# A nanobody against a UPF0235 protein

The surface this nanobody covers on UPF0235 protein ENN85_05620, from Methanomicrobiales, has two parts. One is a helical stretch presenting a tryptophan beside charged side chains. The other is a neighbouring patch of loops and strands, rich in proline and serine.

Target sequence: MFAQAIQEDETGAIISLDVSPGARKDRFPAGYNEWRKSISCQIRAPPVEGKANKAIQAAVASALGVPKADVAIISGATSSQKRVRIEMMTKDEVIARLSPAFAPGHAP

Starting nanobody: QVQLQESGGGLVQAGGSLRLSCAASGRTSGINLMGWFRQAPGKEREFVAAIWVENGDTNYADSVKGRFTISRDNAKNTVYLQMNSLKPEDTAVYYCAAEAPISGWDPVMYWGQGTQVTVSS

Numbering runs sequentially along each chain, without an antibody scheme. All structures and binding effects described here are computed, and none is measured.

At the outset, the binder's Leu33, Phe37, Phe47, Ala50, Ala97, Glu99 and Met109 surround target Trp35, while its Trp105 lies on the second patch. Every mutation is in the binder, and each variant is made from and compared with the incumbent, the best design so far.

## Around the target's tryptophan

The first variant changes threonine 58 to arginine, asparagine 59 to tyrosine and methionine 109 to tyrosine. Thr58 hydrogen-bonds through its backbone to target Lys37, Asn59 rests on that lysine and bonds to the backbone of target Glu34, and Met109 touches target Trp35. Against the incumbent, the prediction is far worse. No reliable pose emerges, possibly because the larger side chains crowd the interface.

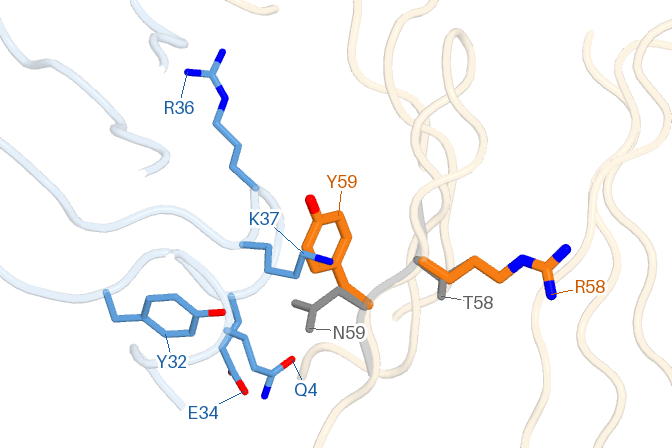
Asparagine 59 to tyrosine and threonine 58 to arginine, laid onto the earlier pose near target Glu34 and Lys37, with old side chains gray, new ones orange and target residues blue. In every panel, a dashed line is a polar contact in that particular model; the text follows the consensus of the predictions, so the two can differ.

Asparagine 59 to tyrosine returns with leucine 33 to glutamine and glycine 35 to proline. Leu33 lies against target Trp35 and Arg36, and Gly35 grazes that tryptophan. Under these mutations, predicted affinity falls sharply. The binder has no dependable placement. Tyr59 is common to both variants, but proline could also distort the binder's strand.

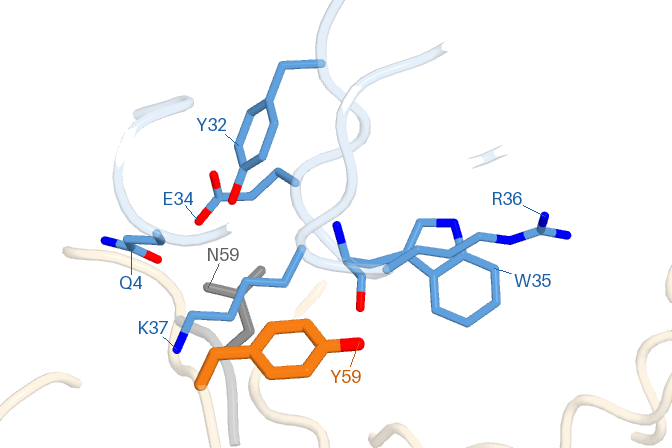
Asparagine 59 to tyrosine, near target Glu34, Trp35 and Lys37.

Next come glutamate 99 to leucine and glycine 104 to leucine. Glu99 packs against and hydrogen-bonds to target Trp35 and forms a salt bridge with target Arg36; Gly104 skims target Thr78 to Ser80. The model suggests that this variant may well bind far less tightly than the incumbent. Its pose is uncertain. Leucine can supply neither of glutamate's polar interactions, a plausible cause.

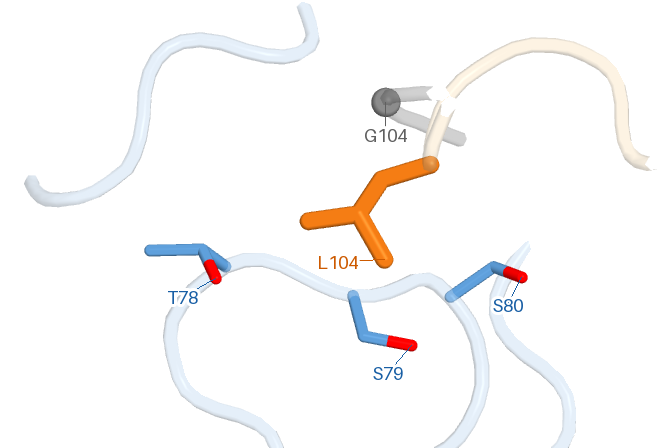
Glycine 104 to leucine, laid onto the earlier pose beside target Thr78, Ser79 and Ser80.

Glutamate 99 to phenylalanine accompanies glycine 35 to leucine and aspartate 57 to glutamate, the last at a position only brushing target Lys37. The computed comparison strongly favors the incumbent. Again no pose is convincing. The carboxylate at 99 is gone, and the added bulk may fill space that target Trp35 needs.

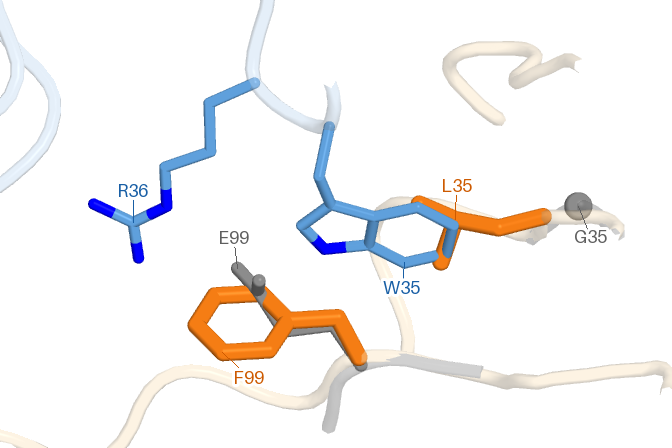
Glutamate 99 to phenylalanine and glycine 35 to leucine, laid onto the earlier pose by target Trp35 and Arg36.

## Beside the target's arginine

Another variant changes methionine 34 to arginine and tryptophan 52 to arginine. Met34 hardly meets target Trp35, whereas Trp52 leans on target Arg36 and Gln81. With this pair, predicted affinity goes up, and the variant becomes the incumbent. Arg34 remains marginal, but Arg52 hydrogen-bonds to the backbone of target Arg36. A long donor reaching a backbone carbonyl may suit this polar edge better than a ring, although neither mutation is tested alone.

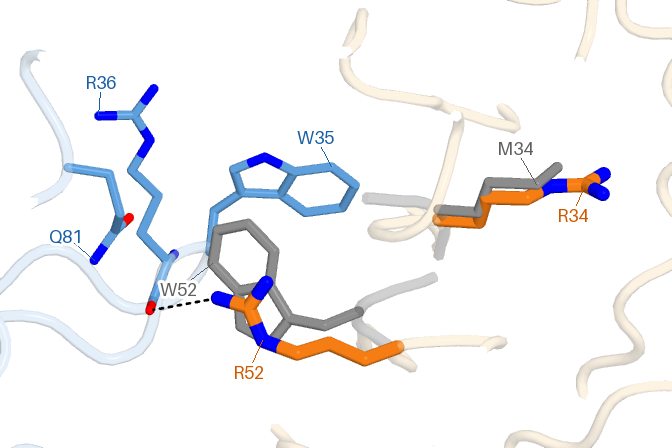
Tryptophan 52 to arginine and methionine 34 to arginine, with target Trp35, Arg36 and Gln81.

Leucine 33 to tyrosine is then paired with aspartate 57 to glycine. In this incumbent, Leu33 still contacts target Trp35 and Arg36, and Asp57 forms a salt bridge with target Lys37. Taken as a whole, the variant is expected to bind much less tightly. It finds no trustworthy pose; crowding at 33 and the missing charge at 57 could each contribute.

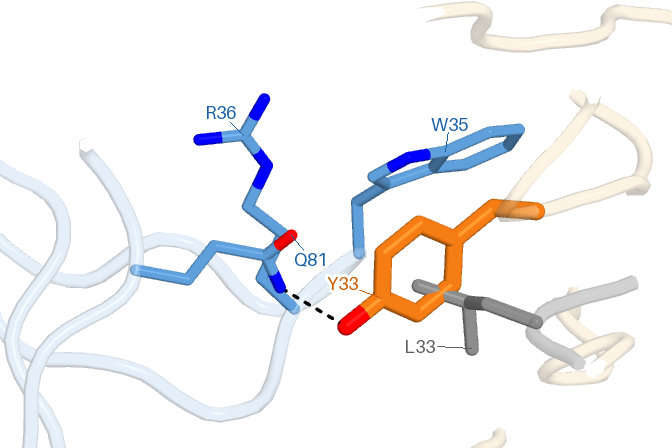
Leucine 33 to tyrosine, near target Trp35, Arg36 and Gln81.

## CDR1, CDR3 and the target's loops

Leucine 33 to methionine comes with alanine 98 to isoleucine and tryptophan 105 to serine. Ala98 is at the fringe of target Trp35, while Trp105 spreads over target Val19, Pro21, Pro47, Ala52, Ser79, Ser80 and Lys82. The prediction places this variant far below the incumbent. Met33 keeps target Trp35 but loses target Arg36, Ile98 stays peripheral, and Ser105 makes no lasting contact. The Asp57 salt bridge and a backbone bond from Gly104 to target Ser80 also disappear. Serine is probably too small to replace the ring that anchors CDR3.

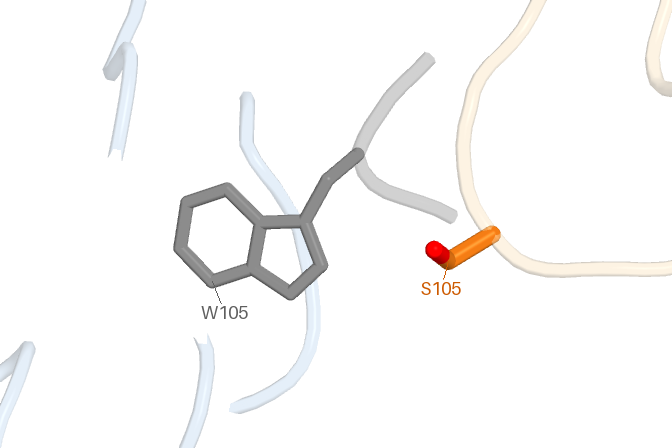
Tryptophan 105 to serine, with the old binder laid onto the new pose and no target residue close enough to draw.

Leucine 33 to phenylalanine is combined with isoleucine 102 to threonine, at a position resting on target Gln81. Under these mutations, modelled affinity drops steeply. Phe33 retains leucine's partners, but Thr102 makes no steady contact, and Gly104 loses its bond to target Ser80. CDR3 may be loosened, either directly or by the larger residue at 33.

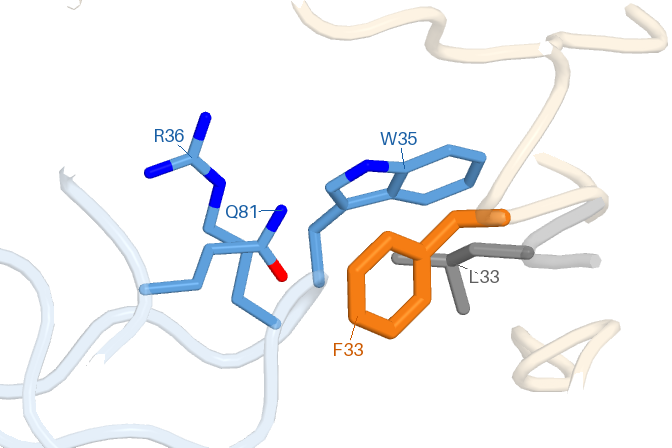
Leucine 33 to phenylalanine, with target Trp35, Arg36 and Gln81.

The next mutations are asparagine 32 to phenylalanine, glycine 104 to serine and proline 107 to threonine. Asn32 has no regular partner, Gly104 bonds to the backbone of target Ser80, and Pro107 lies on target Arg36. By prediction, this variant may well bind more tightly, and it becomes the incumbent. Phe32 covers target Ala77, Thr78 and Gln81, Ser104 makes backbone hydrogen bonds with target Ser79, and Thr107 only grazes target Arg36 and Thr78. Arg52 gains a bond to target Gln81, and Trp105 gains one to the backbone of target Pro47 while leaving target Lys82. New packing and a reseated CDR3 plausibly share the benefit.

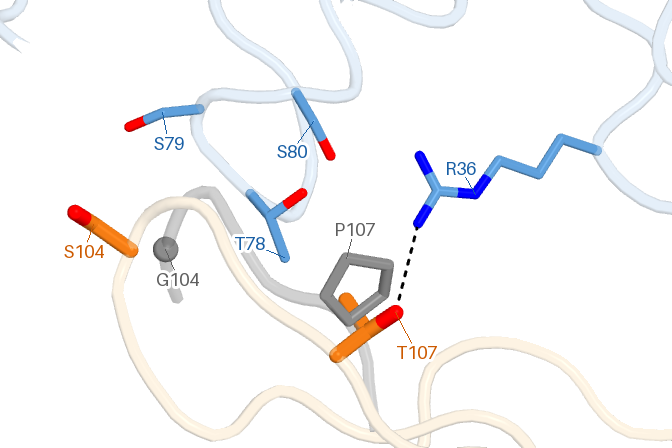
Glycine 104 to serine and proline 107 to threonine, with target Arg36, Thr78, Ser79 and Ser80.

## The polar rim and its neighbours

Arginine 52 to histidine and glutamate 99 to arginine alter the residues that link target Arg36 to target Gln81 and Trp35, respectively. Relative to the incumbent, the computed result is far worse. No pose is credible. Arg99 would face target Arg36 with a like charge, and histidine may lack the reach for the bonds at 52.

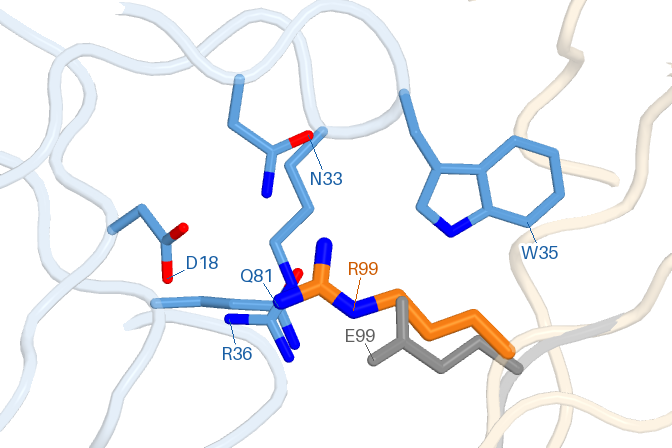
Glutamate 99 to arginine, laid onto the earlier pose near target Trp35, Arg36 and Gln81.

Arginine 34 to methionine joins proline 101 to tryptophan and serine 103 to threonine. Arg34 and Pro101 lightly touch target Trp35 and Thr78, respectively, and Ser103 has no stable contact. Predicted affinity goes down. Met34 and Thr103 engage no further, while Trp101 settles on target Gln81. Phe32 loses target Ala77 and Thr78, Ser104 trades a backbone bond with target Ser79 for bonds to target Thr78 and Ser80, and Trp105 regains target Lys82. The new ring may compete with Phe32 for the same surface.

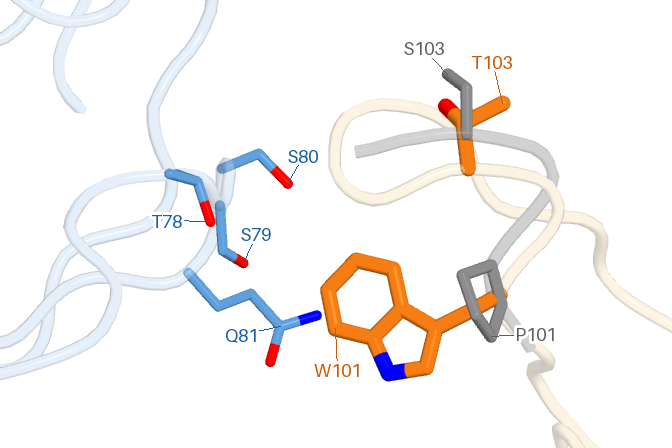
Proline 101 to tryptophan and serine 103 to threonine, beside target Thr78 to Gln81.

Arginine 52 to aspartate and asparagine 59 to histidine replace residues bonded to the target backbone at Arg36 and Glu34. This variant is predicted to bind less tightly than the incumbent. His59 keeps asparagine's contacts and adds a bond to the backbone of target Trp35, but Asp52 has no steady partner. Asp57 and Thr58 release target Lys37, and Phe32 leaves target Thr78. A short acid probably cannot replace a long donor.

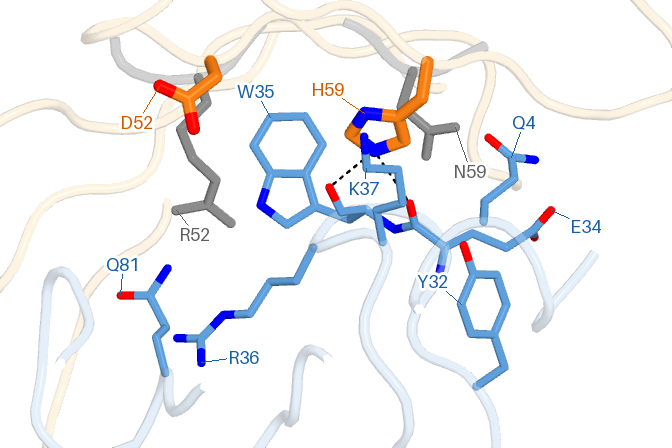
Asparagine 59 to histidine and arginine 52 to aspartate, with target Glu34 to Lys37 and Gln81.

## The two tryptophan sites

Glutamate 54 to aspartate, alanine 97 to methionine and tryptophan 105 to tyrosine come together. Glu54 has no consistent contact, Ala97 abuts target Trp35, and Trp105 packs into the loop patch and bonds to target Pro47. The modelled comparison puts the variant far behind. Its placement is unresolved. Methionine may crowd one site, while tyrosine may fill the other poorly.

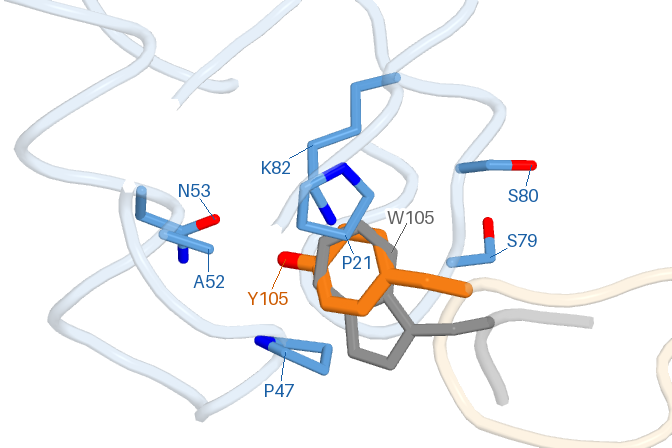
Tryptophan 105 to tyrosine, near target Pro21, Pro47, Ala52, Ser79 and Ser80.

Alanine 97 to proline, glutamate 99 to leucine and methionine 109 to leucine all change residues lining target Trp35. Under them, expected affinity falls heavily. No secure pose is found, as with every other replacement of Glu99, though proline may also disrupt the base of CDR3.

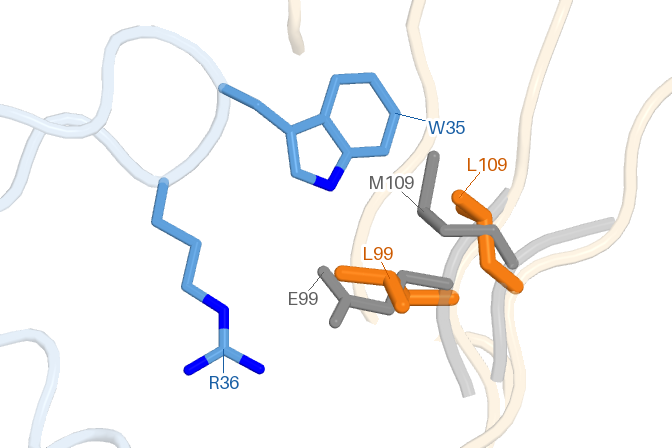
Glutamate 99 to leucine and methionine 109 to leucine, laid onto the earlier pose by target Trp35 and Arg36.

Methionine 109 to leucine recurs with leucine 33 to tryptophan and serine 104 to leucine. Met109 and Leu33 flank target Trp35, and Ser104 bonds to target Ser79. In the model, this variant may well bind much less tightly. With no dependable pose, the contacts offer no explanation, but excess bulk at 33 or 104 is plausible.

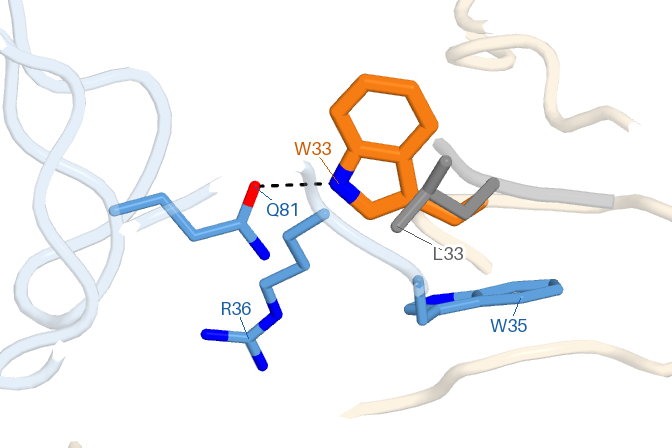
Leucine 33 to tryptophan, near target Trp35, Arg36 and Gln81.

## Across the target's basic edge

Phenylalanine 32 to aspartate, arginine 52 to glutamate and alanine 98 to glutamate introduce acids. Phe32 covers target Ala77, Thr78 and Gln81, Arg52 bonds to target Arg36 and Gln81, and Ala98 skims target Trp35. Against the incumbent, the prediction is worse. Asp32 forms a salt bridge with target Arg36, but Glu52 only brushes target Lys37 and Glu98 remains marginal. Asp57 and Thr58 lose target Lys37, Ser104 swaps a bond to target Ser79 for one to target Ser80, and Trp105 regains target Lys82. The new ion pair apparently does not repay the lost packing and bonds.

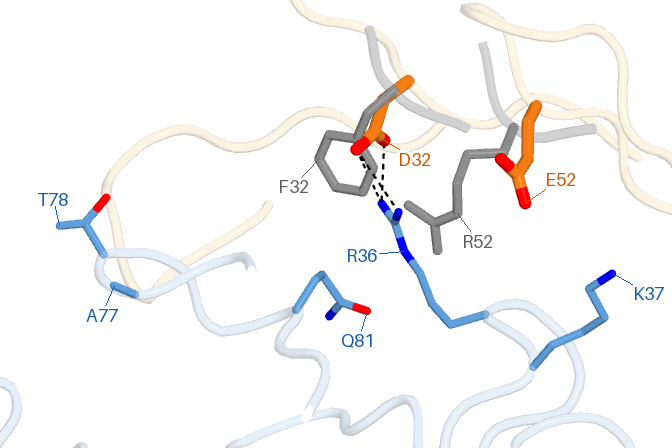
Phenylalanine 32 to aspartate and arginine 52 to glutamate, with target Arg36, Lys37, Ala77, Thr78 and Gln81.

## The whole interface

The best design carries Phe32, Arg34, Arg52, Ser104 and Thr107. It is predicted to bind far better than the starting nanobody, with moderate confidence in the modelled interface.

Its sequence: QVQLQESGGGLVQAGGSLRLSCAASGRTSGIFLRGWFRQAPGKEREFVAAIRVENGDTNYADSVKGRFTISRDNAKNTVYLQMNSLKPEDTAVYYCAAEAPISSWDTVMYWGQGTQVTVSS

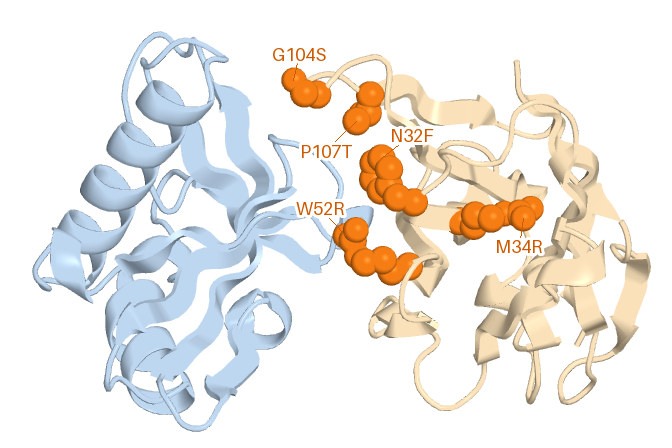
The final complex, with the target pale blue, the binder pale orange and side chains that differ from the start as orange spheres.

Because mutations always come in groups, the preferences at single positions are inferences. The predictions favor enclosing target Trp35 with the binder's Leu33, Phe37, Phe47, Ala50, Ala97 and Met109, and keeping Glu99 to engage both that tryptophan and target Arg36. On the second patch, they favor tryptophan at binder position 105, a small residue at 104 and an aromatic ring at 32. Along the rim, they favor a long hydrogen-bond donor at 52, an acid at 57 facing target Lys37, and a compact donor at 59. They disfavor added bulk around target Trp35, a smaller residue at 105, leucine at 104, acids at 52 and any loss of the carboxylate at 99.